Q: How does a binder grip an exposed strand edge surrounded by acidic side chains, all of which are content in water? That is the problem at this site on a MoaD/ThiS family protein from Actinomycetota.

Target: MIVKLRNPSRDVEVEGPALVSVVLEKLEINRESVLVIRNGEIIPNDTRLEDDDVIEIRPVISGGAFGPDPREASPHVGSEVPEP

Starting nanobody: QVQLQESGGGLVQPGSSLRLSCAASGFTFDEYYMHWVRQAPGKGPEWVSIINRSGTATNYATSVKGRFSISRDNPSKTLYLQMNSLRPEDSAVYYCARRNGGGVAEIEDVGSFAYRGQGTQVTVSS

In silico complex, binder last:
């Protein structure tokens, strides 16, 4: 699959099939710090991705404790760590 | 032994089209993502395009997006680059390239390719 990253803007090849969560782990990205987008839609971390998928990973830019669609039951407060 | 052999380069005028071919042998071609890379005189190598195993997902350098099209024919073990609306800045030696599999790689990292061919010269001159 082709994975489009930001900050800095770059593209990564990752062999599929894999769950979104596994792809984020391989990229060493904190899943709480990003949104994953396929075909213009935010997708959950338990989505299975195929070799022919193209996804975009966007950082959650606001400093709030709540990002769009957080999957972790964690305390919300300003301990957010930006990851590239 | 992995072998890649590019062909189809030439001297053309601006606005012309060319189709490059890359013949692959010595490995299971359909199990690898394939790339095109180019190198202009006096410049470092520049990544151009990627295609996945089945040919269904592709990406391009910003400088060629909308003008170039990568494709593959897995039965014939051949990679292609269709180049349209050629410009003088597209003049370079073009290489097909492959990484070692099984990992995560930044697509534009030209230093991590394990194999490339001898290249084919494309010259765009008025």
């Amino acid at each position: 699959m082709i994975v489009k990253l930001r900050n800095p803007s770059r593209d990564v090849e990752v062999e599929g099939p894999a769950l979104v969560s596994v792809v984020l782990e391989k990229l060493e990205i904190n899943r709480e710090s990003v949104l994953v987008i396929r075909n213009g839609e935010i997708i959950p971390n338990d989505t299975r991705l195929e070799d022919d998928d193209v996804i975009e990973i966007r950082p959650v830019i606001s400093g709030g404790a709540f990002g769009p669609d957080p999957r972790e039951a964690s305390p919300h407060v300003g301990s957010e760590v930006p990851e590239p | 032994q992995v072998q890649l052999q590019e062909s189809g380069g030439g001297l053309v005028q601006p606005g012309s089209s060319l189709r490059l071919s890359c013949a692959a042998s010595g490995f299971t071609f359909d199990e690898y993502y394939m790339h095109w890379v180019r190198q202009a005189p006096g410049k470092g190598p520049e990544w151009v395009s990627i295609i996945n195993r089945s040919g269904t997902a592709t990406n391009y350098a910003t400088s060629v997006k909308g003008r170039f099209s990568i494709s593959r024919d897995n039965p014939s073990k051949t990679l292609y680059l269709q180049m349209n609306s050629l410009r003088p800045e597209d003049s370079a030696v073009y290489y097909c390239a492959r990484r070692n599999g099984g990992g995560v790689a930044e697509i534009e990292d030209v230093g991590s390719f394990a194999y490339r061919g001898q290249g084919t010269q494309v010259t765009v001159s008025s």

A: It has to offer those groups something in return for the water they lose. All structures and binding changes here are predicted by a model, not measured. Numbering is sequential along each chain, with no antibody scheme, and each mutant is built on and compared with the running best.

Q: Binder Gly101, in CDR3, only grazes target Glu15. Does the p.Gly101Arg mutant hold on more tightly?

A: Seemingly not; its predicted grip stays similar, so the start remains the running best. Arg101 forms a salt bridge with target Glu15, but binder Arg53 and Ala105 lose their packing against target Glu15 and Glu13 respectively, which may cancel the gain.

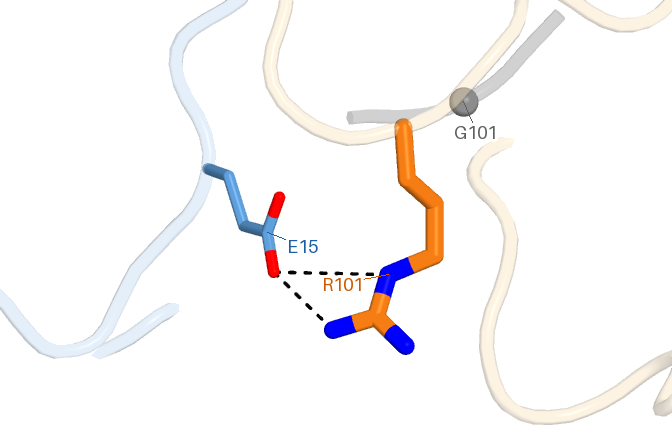
The p.Gly101Arg replacement beside target Glu15, with the old residue gray, the new one orange and the target blue. Here and below, any dashes link polar atoms that lie close in one sampled model; only those that persist from model to model count as bonds in the text.

Q: In CDR1, binder Tyr33 hydrogen-bonds to target Met1, Val14 and Asp51; in CDR2, Asn52 bonds to that aspartate's backbone. Could p.Tyr33Phe/p.Asn52Asp weaken the interaction?

A: Yes, it is predicted to weaken it greatly. No reliable pose emerges. Losing a hydroxyl and adding negative charge near an acidic loop could both contribute.

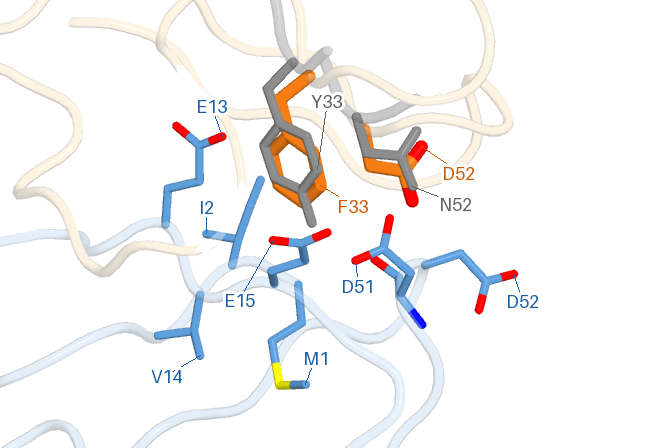
The p.Tyr33Phe/p.Asn52Asp replacements with target Met1, Glu13, Val14, Asp51 and Asp52.

Q: Binder Arg53, in CDR2, forms salt bridges with target Glu15 and Asp51. How would you describe the impact of p.Arg53Pro?

A: Negative, by prediction. The model cannot place this mutant with confidence. Proline cannot pair with either acid and may also distort the loop.

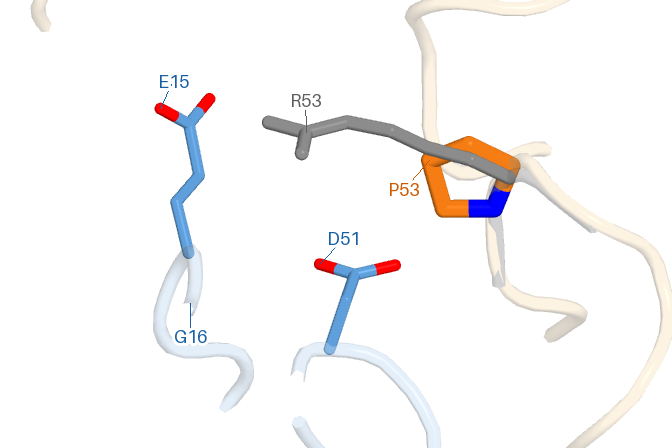
The p.Arg53Pro mutant laid onto the earlier pose, with target Glu15, Gly16 and Asp51.

Q: Binder Asn52 bonds to the backbone of target Asp51. Is p.Asn52Ser a help, a hindrance, or neither?

A: A predicted help, and it becomes the running best. Ser52 bonds to target Asp52 instead, suggesting that a short hydroxyl side chain fits this acidic loop better.

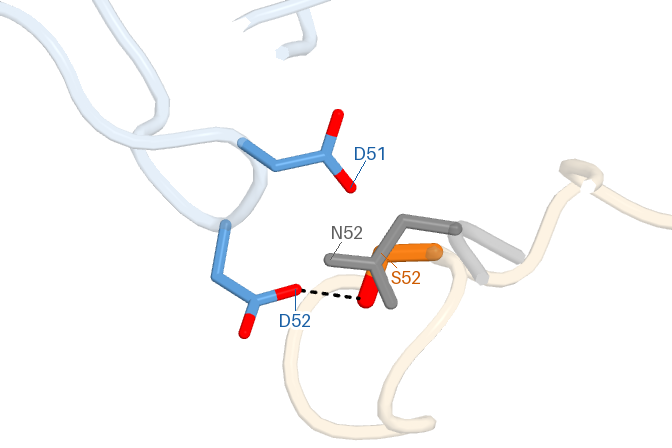
The p.Asn52Ser replacement with target Asp51 and Asp52.

Q: Binder Ile107, in CDR3, lies against target Ile2 and Asp11 through Glu13, pairing backbones with Asp11. Does p.Ile107Arg tighten the hold?

A: Seemingly not; the modelled grip loosens. Arg107 only skims target Arg10, Leu27 and Glu28, and binder Gly102 loses its bond to target Glu15. A long cation may sit poorly so near the target's arginine.

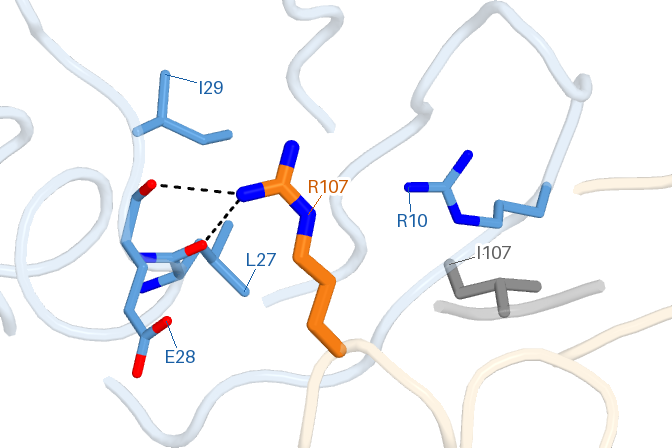
The p.Ile107Arg replacement near target Arg10, Leu27 and Glu28, with the old binder laid onto the new pose.

Q: Binder Ala57 rests on target Asp52, and Arg99 in CDR3 pairs with target Glu13. Could p.Ala57Tyr/p.Arg99Tyr weaken binding?

A: Yes, a large loss is predicted, with no dependable pose. The missing salt bridge is a plausible cause, though crowding at binder position 57 could share the blame.

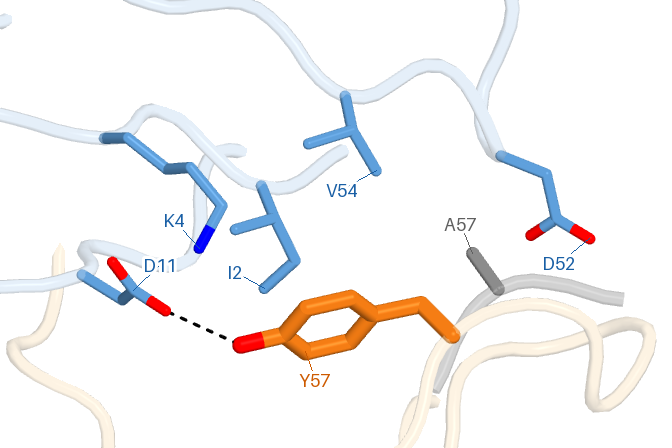
The p.Ala57Tyr replacement with target Ile2, Lys4, Asp11, Asp52 and Val54.

Q: Binder Tyr33 nestles against target Met1, Glu13 and Asp51. What impact does p.Tyr33Ser have?

A: A negative one, the model suggests. Ser33 bonds to target Glu13, but is probably too short to replace the ring's packing and the bonds at its tip.

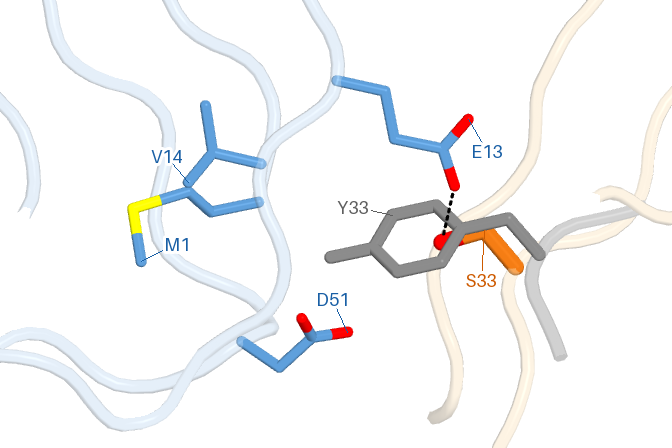
The p.Tyr33Ser replacement with target Met1, Glu13, Val14 and Asp51.

Q: Binder Gly103 brushes target Glu13 through Glu15, while binder Ile107 lies along the strand edge. What is your verdict on p.Gly103Leu/p.Ile107Val?

A: Neither help nor hindrance is predicted. Leu103 hardly meets the target, and Val107 keeps the backbone bond while packing against target Asp11 and Val12. The smaller branched side chain seems adequate in this pair.

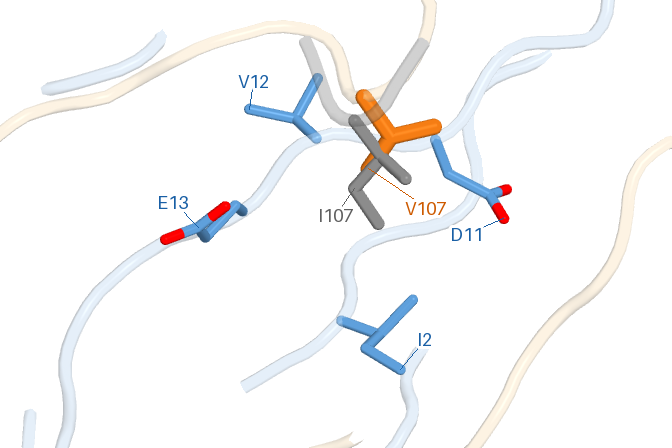
The p.Ile107Val replacement with target Ile2, Asp11, Val12 and Glu13.

Q: Binder Glu106, in CDR3, forms a salt bridge with target Arg10. Does the p.Glu106Ile mutant hold on more tightly?

A: Seemingly not; its computed grip stays similar. Ile106 makes only glancing contact with target Asp11 and Val12, so the bridge appears dispensable here.

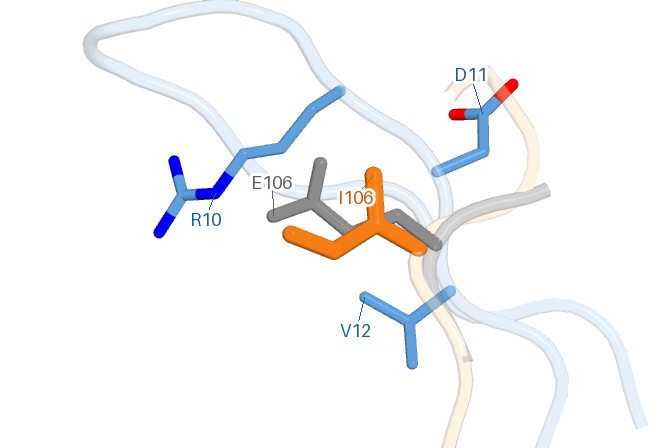
The p.Glu106Ile replacement with target Arg10, Asp11 and Val12.

Q: Binder Thr56 bonds to target Asp52, and binder Ile107 to the backbone of target Asp11. Could p.Thr56Ser/p.Ile107Pro weaken the interaction?

A: Unlikely; it is expected to stay similar. Ser56 keeps its bond, while Pro107 trades the old strand contacts for a backbone bond to target Arg10. New packing of binder Tyr33 and Ile50 against target Ile2 may compensate.

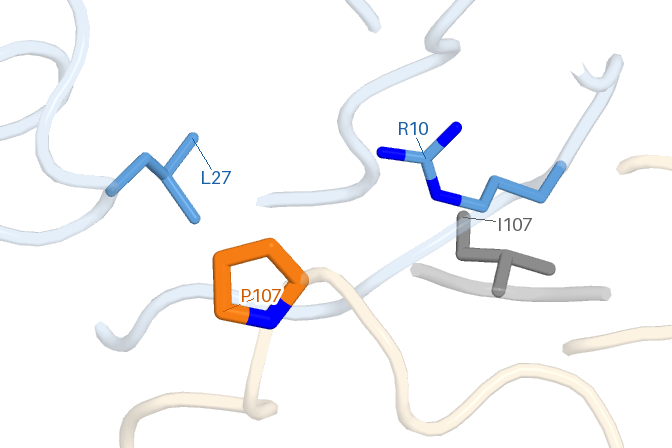
The p.Ile107Pro replacement near target Arg10 and Leu27, with the old binder laid onto the new pose.

Q: With Ser52 in the binder, its Gly101 still just grazes target Glu15. How would you describe the impact of p.Gly101Arg now?

A: Positive, by prediction, and it joins Ser52 in the running best. Arg101 again packs and forms a salt bridge with target Glu15. That pairing probably helps, though the contacts do not settle why it pays only in this background.

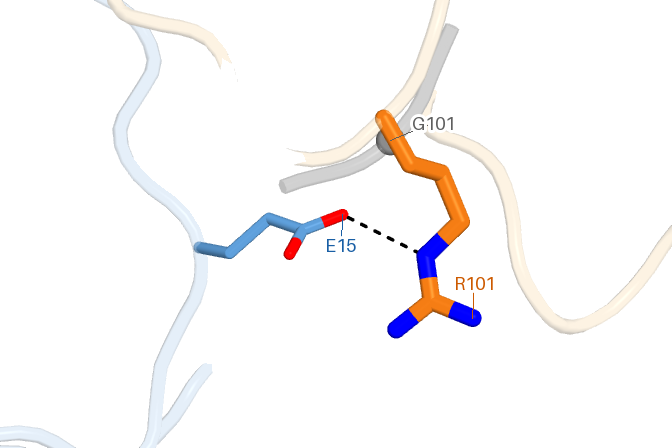
The p.Gly101Arg replacement with target Glu15.

Q: Binder Thr58, in CDR2, scarcely reaches target Ile2. Does p.Thr58Pro help, hinder, or neither?

A: It hinders predicted binding. Pro58 has no consistent target contact, and binder Ile50 loses its packing against target Ile2. Proline's constrained backbone may shift its neighbours.

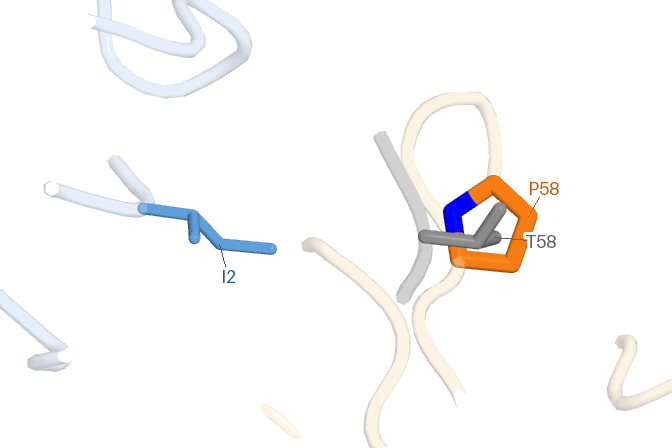
The p.Thr58Pro replacement with target Ile2.

Q: Binder Glu106 both packs and pairs with target Arg10. Does p.Glu106Tyr give a tighter hold?

A: Seemingly not; the predicted grip loosens. Tyr106 rests against target Arg10 and Val12, the bridge is gone, and binder Glu108 nears the like-charged target Asp11. The isoleucine mutant shares those last two features, so ring bulk or the changed background may matter.

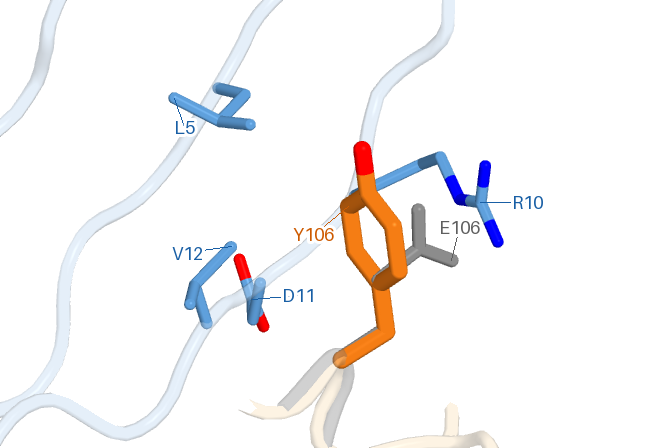
The p.Glu106Tyr replacement with target Leu5, Arg10, Asp11 and Val12.

Q: Binder Arg99 forms a salt bridge with target Glu13. Could p.Arg99His weaken the interaction?

A: Yes, severely, according to the model, which finds no trustworthy pose. Histidine is shorter and mostly neutral, so it probably cannot sustain the bridge.

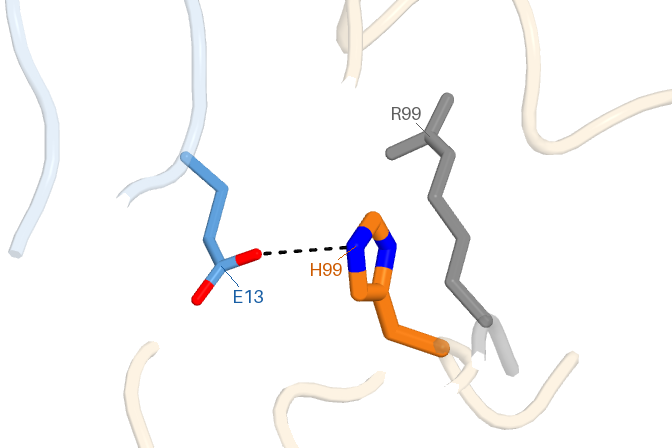
The p.Arg99His replacement with target Glu13.

Q: Binder Tyr33 bonds to target Asp51 and the backbones of target Met1 and Val14. What is the impact of p.Tyr33Phe alone?

A: Negative, in the prediction. Phe33 packs against target Met1, Glu13 and Asp51 but makes none of those bonds, suggesting that the hydroxyl matters beyond the ring.

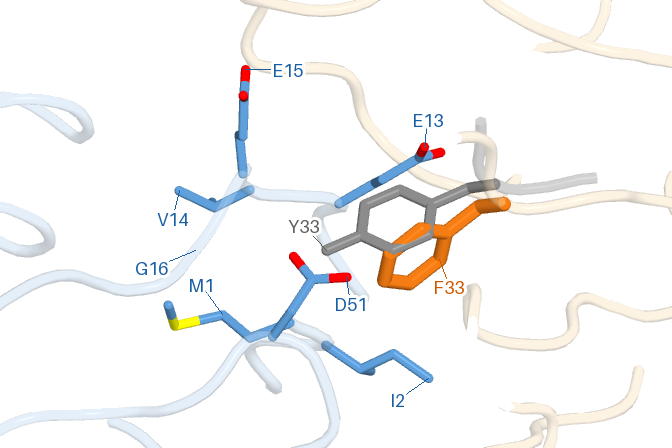
The p.Tyr33Phe replacement with target Met1, Glu13, Val14 and Asp51.

Q: Binder Thr56 hydrogen-bonds to target Asp52. What is your verdict on p.Thr56Asn?

A: No real change in predicted binding. Asn56 keeps the bond and adds packing on the same aspartate, so one polar donor apparently stands in for another.

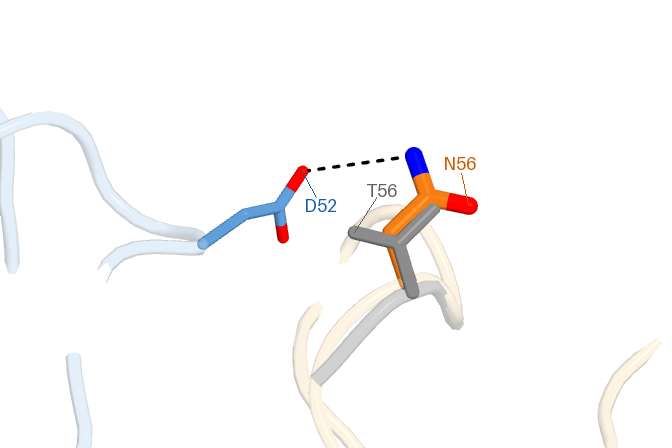
The p.Thr56Asn replacement with target Asp52.

Q: Binder Ser54, in CDR2, also bonds to target Asp52. Does the p.Ser54His mutant hold on more tightly?

A: Seemingly not; its modelled grip loosens. His54 leans on that aspartate and bonds to it through the backbone, but binder Tyr33 loses its bonds to target Val14 and Asp51. The larger side chain may nudge the binder out of position.

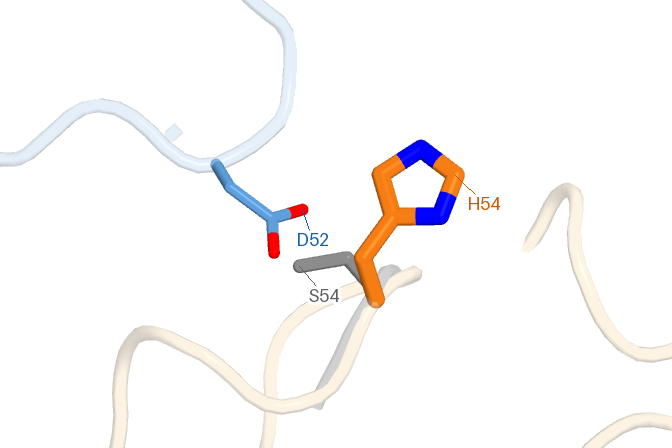
The p.Ser54His replacement near target Asp52, with the old binder laid onto the new pose.

Q: Binder Thr56 bonds to target Asp52, and Ala105 in CDR3 pairs backbones with target Glu13. Could p.Thr56Arg/p.Ala105Tyr weaken the interaction?

A: Unlikely; the pair is predicted to strengthen it and enters the running best. Arg56 lies against target Asp52, Tyr105 keeps the backbone bond, and binder Val104 regains its packing on target Val14. Extra positive charge may suit the acidic loop, although Arg56 shows no salt bridge and neither replacement can be credited alone.

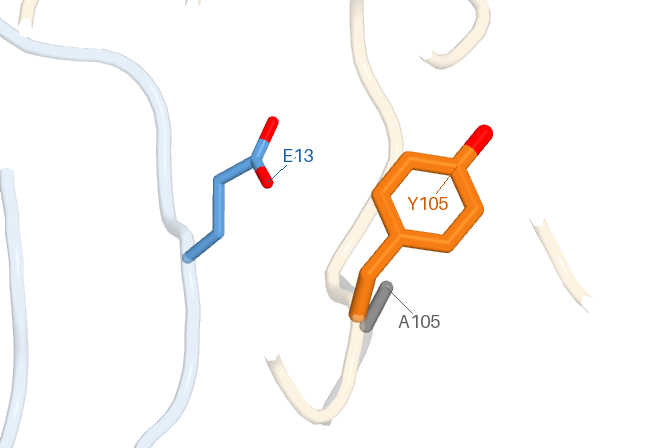
The p.Ala105Tyr replacement with target Glu13.

Q: Which design ranks highest overall?

A: The one carrying p.Asn52Ser/p.Thr56Arg/p.Gly101Arg/p.Ala105Tyr. Its predicted binding is far better than the start's, with moderate confidence in the modelled interface.

Its sequence: QVQLQESGGGLVQPGSSLRLSCAASGFTFDEYYMHWVRQAPGKGPEWVSIISRSGRATNYATSVKGRFSISRDNPSKTLYLQMNSLRPEDSAVYYCARRNRGGVYEIEDVGSFAYRGQGTQVTVSS

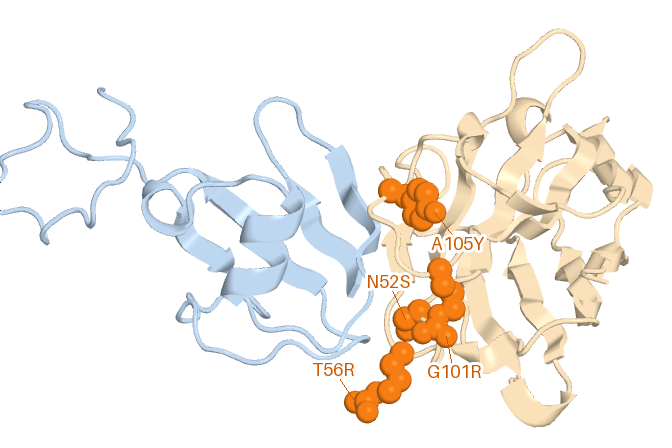
The whole final complex, with the target pale blue, the binder pale orange and side chains that differ from the start as orange spheres.

Q: What does this target want from a binder?

A: The predictions favor long, positive side chains facing its acids: binder Arg99 for target Glu13, binder Arg53 for target Glu15 and Asp51, and, depending on background, binder Arg101 for target Glu15. They also favor tyrosine, hydroxyl included, at binder position 33, and small serines at 52 and 54 beside target Asp52.

Along the strand edge, binder positions 105 and 107 pair backbones with the target, while binder Ile50, Val104 and Ile107 supply nonpolar packing. Valine or proline at 107 is tolerated in paired replacements, and binder position 56 accepts several polar side chains. In the binder, the predictions argue against proline at 53 or 58, histidine at 54, tyrosine at 106, arginine at 107 and, especially, giving up Arg99 or Tyr33.